A glutamate on one helix of the target, a bacterial DNA ligase, meets several side chains of the starting nanobody. Beside it lie a threonine-bearing loop and a patch of leucines edged by glutamine. Every structure and every shift in binding here comes from computation, with no measurement to confirm it.

Target sequence: MEAYGVNMESKEQPLGSRFEGMTFVVTGTLPTLERKEAAALIEQQGGKVSGSVSKKTSMVLAGENAGSKLTKARELGIQVISEKELLDMLI

Starting nanobody: QVQLVESGGGLVQAGGSLKVSCAASGRPISYYTVAWFRQAPGKEREFVSGIPRNGRTYYADSVKGRFTISRDNTKNTVSLQMDSLKPEDTAVYYCAASVVLAPYIPNPEKYLYWGQGTQVTVSS

Backbone model:
Amino acid sequence: MEAYGVNMESKEQPLGSRFEGMTFVVTGTLPTLERKEAAALIEQQGGKVSGSVSKKTSMVLAGENAGSKLTKARELGIQVISEKELLDMLI
Amino acid sequence: QVQLVESGGGLVQAGGSLKVSCAASGRPISYYTVAWFRQAPGKEREFVSGIPRNGRTYYADSVKGRFTISRDNTKNTVSLQMDSLKPEDTAVYYCAASVVLAPYIPNPEKYLYWGQGTQVTVSS
């Protein structure tokens, strides 16, 4: 069994590319991140941030008082995640 | 928004030690990767050390083994202990903060928030 790093490549993307090909919408008030900070983190990982929810949206990052964007995500079957869930994807 | 203020710079002889500190206000420093960059006259700003949210420490090769970065969430500060100082370490030291993760920790253009800098001068 190789001890040095080999199996990590088979299980997940390295940091810096974890959101390649994904589009996010950020809405509401997040517990620790300002919305521009969350956007920067997503973009740093290769993701895109859009102002509106569409069928092309991969995930909606929703905080408190998320409003109509959360409703539209549900109507379109778009996954909704919390700040904690976003950060957990980057461990 | 977080505001950053560096302190602890000064004049020190080669071989000596100095500690610079970065105090954050407005938001907890634990929300961010905090990094030290330095800029000597006539040179590009360069990465020195960083500490992301998870507490893992990162160092430029030129300072490994001599410098130690640490975070104190109670005091809302990040510090850089600089030992075995050399004249080549003379620079303005800046702290910076953002939600940057590897591999981009050394990249100054990824940082949203910057302090004013503190001068470190190492004489021979």

Numbering runs sequentially along each chain, without an antibody scheme. The glutamate is target E37, initially touched by binder Y32 in CDR1 and V99, L112 and Y113 in CDR3. Each round is compared with the parent, the best design so far.

Q: Is S98G/V100A predicted to be harmful or helpful to the complex?

A: Helpful, and it becomes the parent. In CDR3, binder position 98 has no stable contact before or after, and 100 still only grazes target Q44. Binder V99, between them, gains packing against target A40, so smaller neighbours may let it settle against the helix.

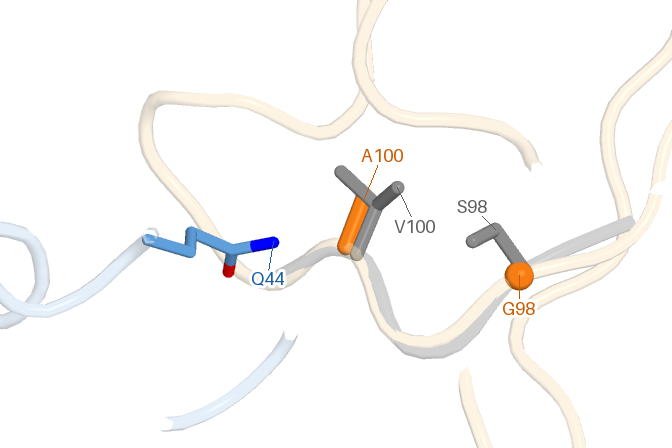
S98G/V100A near target Q44, with old side chains gray, new ones orange and target residues blue. Each close-up shows one of several predicted models, with close polar atoms joined by dashes; only those that persist from model to model count as bonds in the text.

Q: In the model, does R53L/L101Y tighten or loosen the complex?

A: It loosens it greatly, leaving no reliable pose. In the parent, binder R53 in CDR2 hydrogen-bonds to target T32, which a leucine side chain cannot do. Binder L101 in CDR3 rests against target L90, where tyrosine may be too bulky.

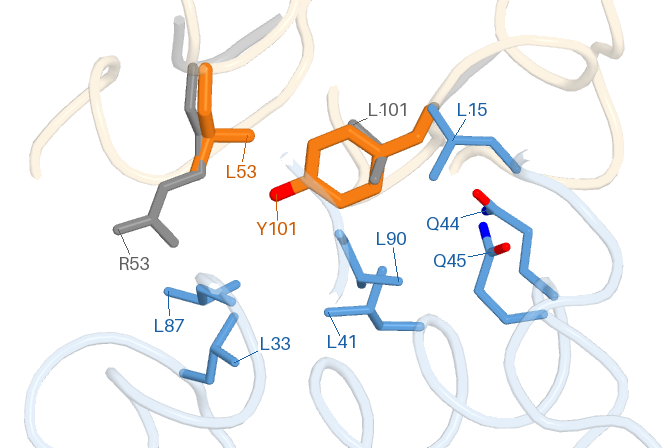
R53L/L101Y overlaid on the parent's pose, near target L41, Q44 and L90.

Q: Does A100S/L112H give better predicted affinity than the parent has?

A: No, far poorer, and the binder's placement becomes uncertain. Binder A100 only brushes target Q44, but L112 lies against target E37 and A40. A polar histidine ring may fit that surface badly, though serine could share the blame.

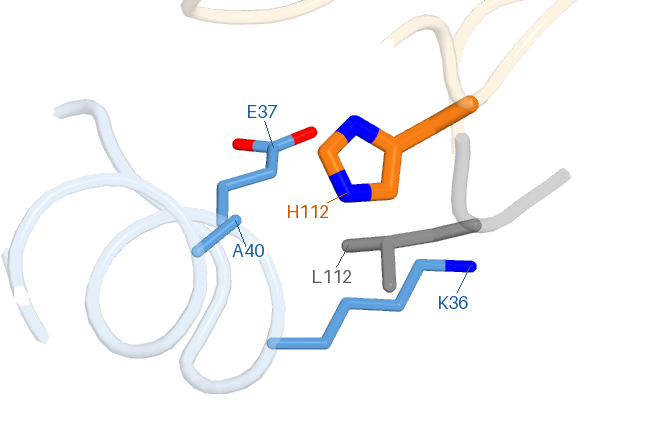
L112H beside target K36, E37 and A40.

Q: If I introduce A100K/Y113L, does predicted binding go down?

A: Yes, it drops steeply, with no dependable pose. Binder Y113 lies along target K36 and E37 and hydrogen-bonds to target E34 and E37; leucine lacks both ring and hydroxyl. Lysine also puts a long, charged chain near target Q44.

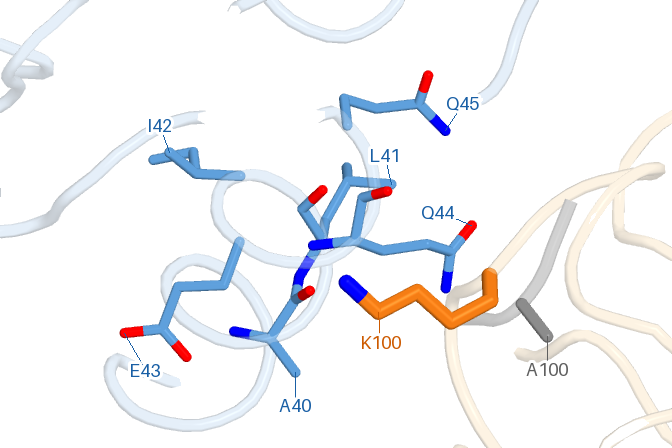
A100K overlaid on the parent's pose, near target A40, L41 and Q44.

Q: Is predicted binding lower or higher after Y31N/A102L?

A: Higher, making this the new parent. Binder N31 in CDR1 keeps tyrosine's packing on target T32 and adds a hydrogen bond to its backbone. Binder L102 skims target L15 and G16, as alanine did, and now Q45 too. The backbone of binder V99 gains a hydrogen bond to target Q44, while binder R27 loses salt bridges to target E34 and E37. Neither substitution can be credited alone.

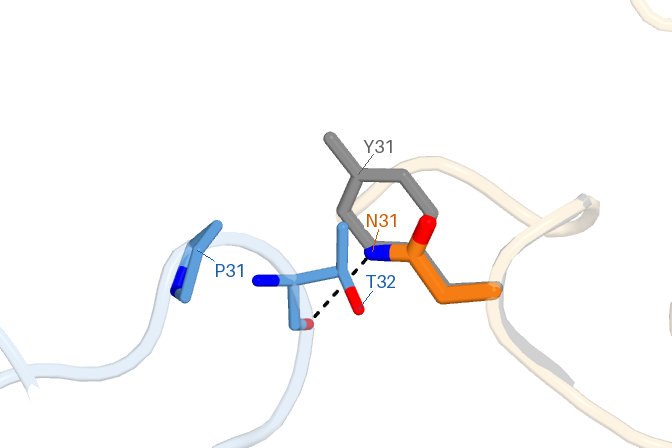
Y31N beside target P31 and T32.

Q: Does L101F/Y113K harm or help the modelled complex?

A: It harms it severely, and no convincing pose emerges. Binder L101 nestles against target L41 and L90, where a rigid ring may not fit. Lysine at binder 113 could pair with target E37, but it gives up tyrosine's flat surface and brings positive charge near target K36.

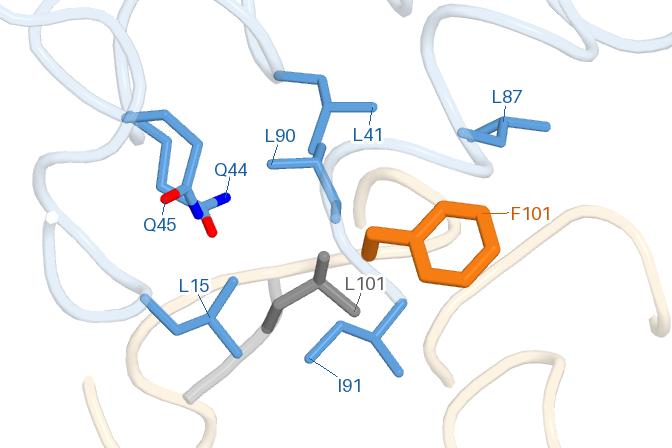
L101F overlaid on the parent's pose, near target L15, L41 and L90.

Q: Does R53S/Y113D tighten or loosen the computed complex?

A: It loosens it greatly, and the pose is unresolved. Serine at binder 53 is probably too short to reach target T32 as arginine does. Aspartate at binder 113 swaps a hydrogen-bond donor to target E37 for a charge likely to repel it.

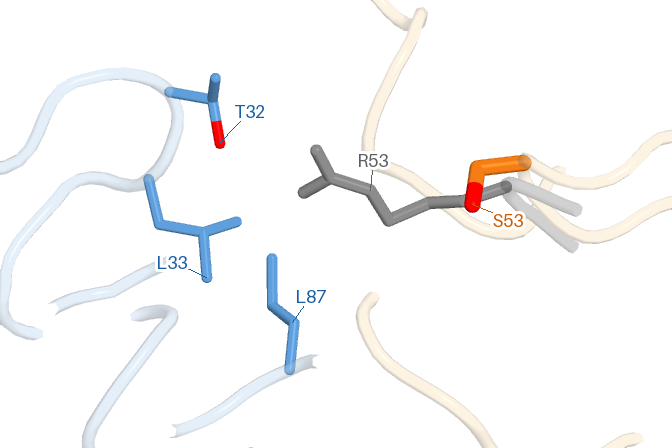
R53S overlaid on the parent's pose, near target T32 and L33.

Q: Is R27K/R53S expected to improve on the parent's affinity?

A: No, predicted affinity is much poorer, without a trustworthy pose. Binder R27 in CDR1 hydrogen-bonds to the backbone of target T32 and leans on target E34. Lysine keeps the charge but lacks arginine's broad, flat tip. With R53 also replaced, both arginine links to that loop are disturbed.

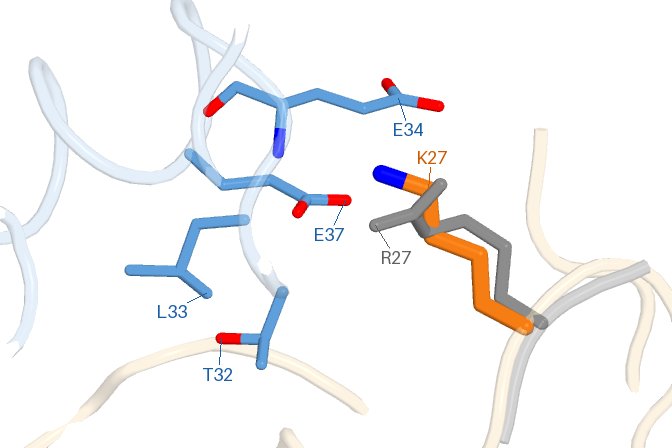
R27K overlaid on the parent's pose, near target T32, E34 and E37.

Q: If I introduce Y32H/V99G, does modelled binding fall?

A: Yes, sharply, and the binder finds no assured position. Binder Y32 touches and hydrogen-bonds to target E37, which the shorter histidine may not reach. Glycine removes the side chain with which binder V99 covers target E37, A40 and L41.

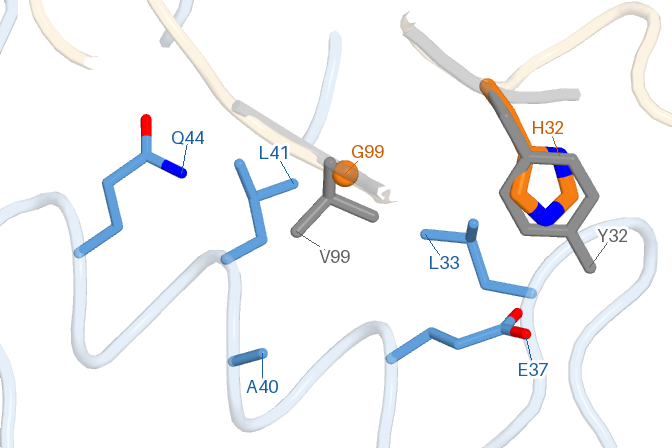
Y32H/V99G overlaid on the parent's pose, near target E37, A40 and L41.

Q: Is computed binding lower or higher after V99F/Y113L?

A: Much lower, with the pose in doubt. Phenylalanine may overfill the space binder V99 occupies against target A40 and L41. Leucine at binder 113 again removes the hydroxyl that bonds to target E37, which could itself explain the loss.

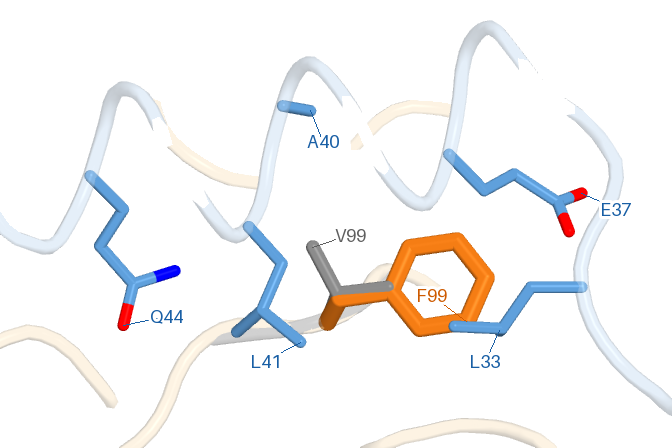
V99F overlaid on the parent's pose, near target E37, A40 and L41.

Q: Is P103R/Y113P predicted to hurt or help?

A: It hurts badly, leaving no credible pose. Binder P103 only skims target L15 and G16, but its ring may shape CDR3. Proline at binder 113 forfeits tyrosine's reach to target K36 and E37 and constrains the backbone.

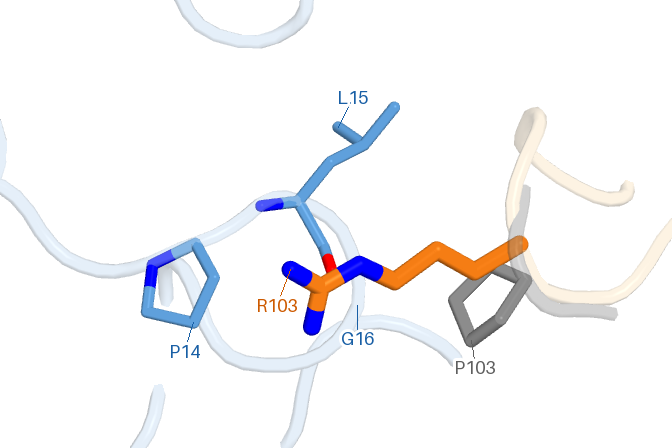
P103R overlaid on the parent's pose, near target P14, L15 and G16.

Q: In the model, is the complex tighter or looser with R27Y/R53K?

A: Far looser, and no pose is secure. Both binder arginines hydrogen-bond to target T32 in the parent. Tyrosine and lysine can also donate hydrogen bonds, so reach and geometry may matter here.

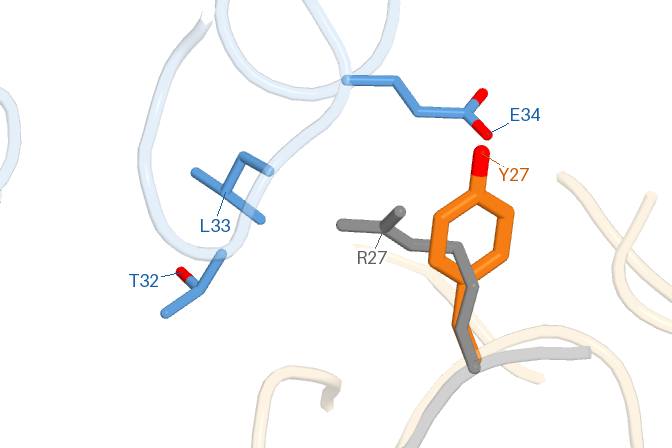
R27Y overlaid on the parent's pose, near target T32, L33 and E34.

Q: Does L102G/P103S offer better predicted affinity than the parent?

A: No, poorer. Binder G102 keeps just a faint touch on target L15, losing G16 and Q45, and S103 makes no lasting contact. The old contacts were light, so extra flexibility in CDR3 may be part of the cost.

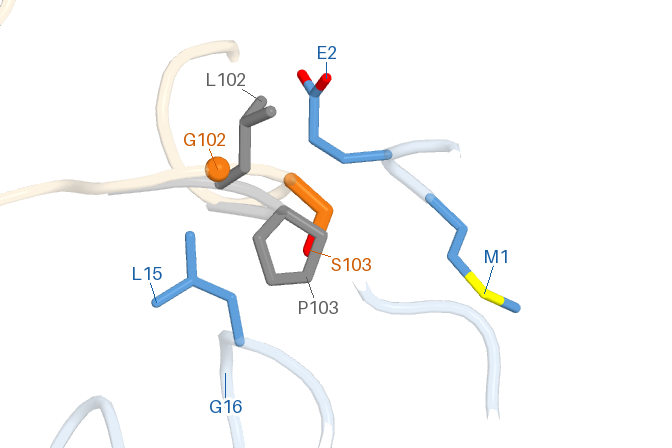
L102G/P103S near target L15 and G16.

Q: If I introduce L102P/P103Y, is binding expected to go down?

A: Yes, it drops a long way, and the binder shifts position. Neither new residue holds the light contacts with target L15 and G16, although binder Y104 gains a hydrogen bond to the backbone of target Q44. Moving the proline plausibly reshapes CDR3.

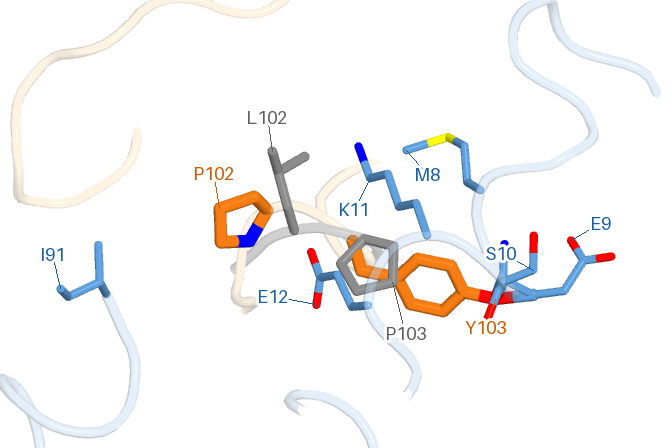
L102P/P103Y with the old binder overlaid on the new pose, near target M8, K11 and I91.

Q: Does predicted binding end up lower or higher after N31Y/P52L?

A: Higher, and this becomes the parent. The restored binder Y31 packs against target T32 without asparagine's hydrogen bond, and binder V99 loses contact with target E37. Binder position 52 in CDR2 has no stable contact as proline or leucine. The contacts do not explain the gain; leucine might alter how neighbouring R53 is presented.

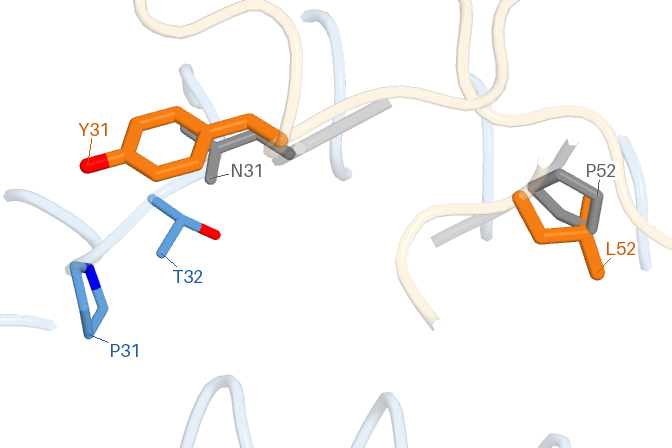
N31Y/P52L near target P31 and T32.

Q: Is R27Y/Y104A harmful or helpful in the model?

A: Very harmful, with no reliable placement. Binder Y104 in CDR3 lies against target G16 and Q44 and hydrogen-bonds to the G16 backbone, a span beyond alanine's reach. Binder R27's hold on target T32 and E34 is disturbed as well.

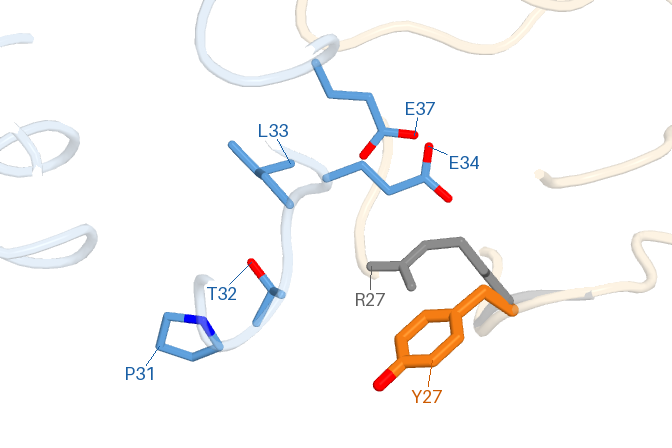
R27Y overlaid on the parent's pose, near target T32, E34 and E37.

Q: Does L101Q/L102K tighten or loosen the predicted complex?

A: It loosens it. Binder Q101 keeps the backbone hydrogen bond to target Q44 but loses leucine's packing on target L41 and L90. Binder K102 trades light touches for a backbone hydrogen bond to target Q45. Binder R27 regains a salt bridge to target E37, V99 touches that glutamate again, and P103 packs against target G16. These gains apparently cannot repay the lost hydrophobic contact.

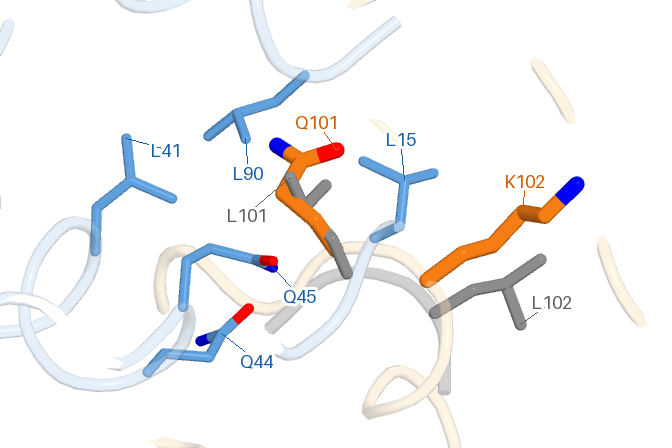
L101Q/L102K near target L41, Q44, Q45 and L90.

Q: Does V99Y/A100H beat the parent in predicted affinity?

A: No, it is far poorer, and the pose is uncertain. Binder V99 sits against target A40 and L41, with its backbone bonded to target Q44 and binder A100 alongside. Two rings may crowd this close approach to the helix.

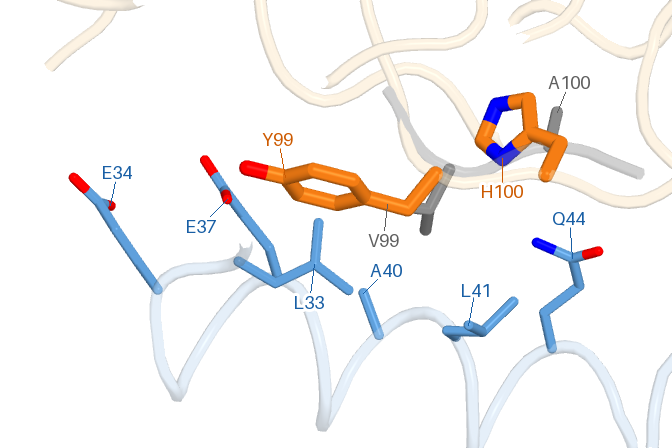
V99Y/A100H overlaid on the parent's pose, near target A40, L41 and Q44.

The best design comes from round 15 and carries P52L/S98G/V100A/A102L, with binder position 31 back to tyrosine. It is predicted to bind far better than the start, with a confidently modelled interface.

Final sequence: QVQLVESGGGLVQAGGSLKVSCAASGRPISYYTVAWFRQAPGKEREFVSGILRNGRTYYADSVKGRFTISRDNTKNTVSLQMDSLKPEDTAVYYCAAGVALLPYIPNPEKYLYWGQGTQVTVSS

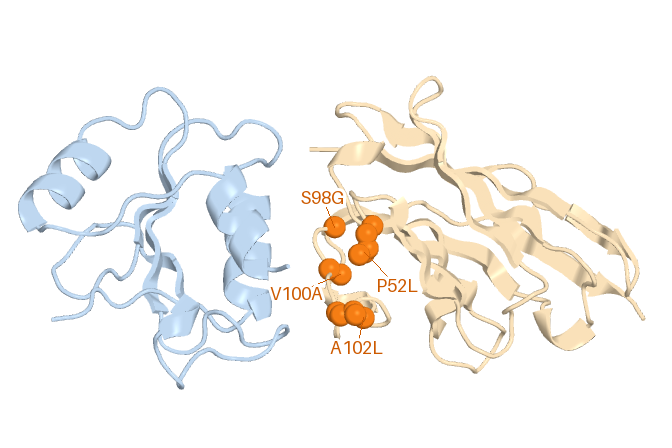
The final complex, with the target pale blue, the binder pale orange and side chains differing from the start as orange spheres.

Because substitutions came in pairs, preferences at single positions remain inferences. The predictions favor binder tyrosines at 32 and 113, offering rings and hydroxyls to target E37, with L112 beside them. They favor arginines at binder 27 and 53 for the target T32 loop, where binder Y31 and Q1 also make contact. Against target A40, L41 and L90 they favor aliphatic binder V99 and L101, whose backbones bond to target Q44, with Y104 reaching target G16.

Around these contacts, the favored binder has small residues at 98 and 100, leucines at 52 and 102, and proline at 103. The predictions argue against rings at 99 or 101, a polar residue at 101, replacing Y113 or either arginine, and trading hydrophobic packing for extra polar bonds.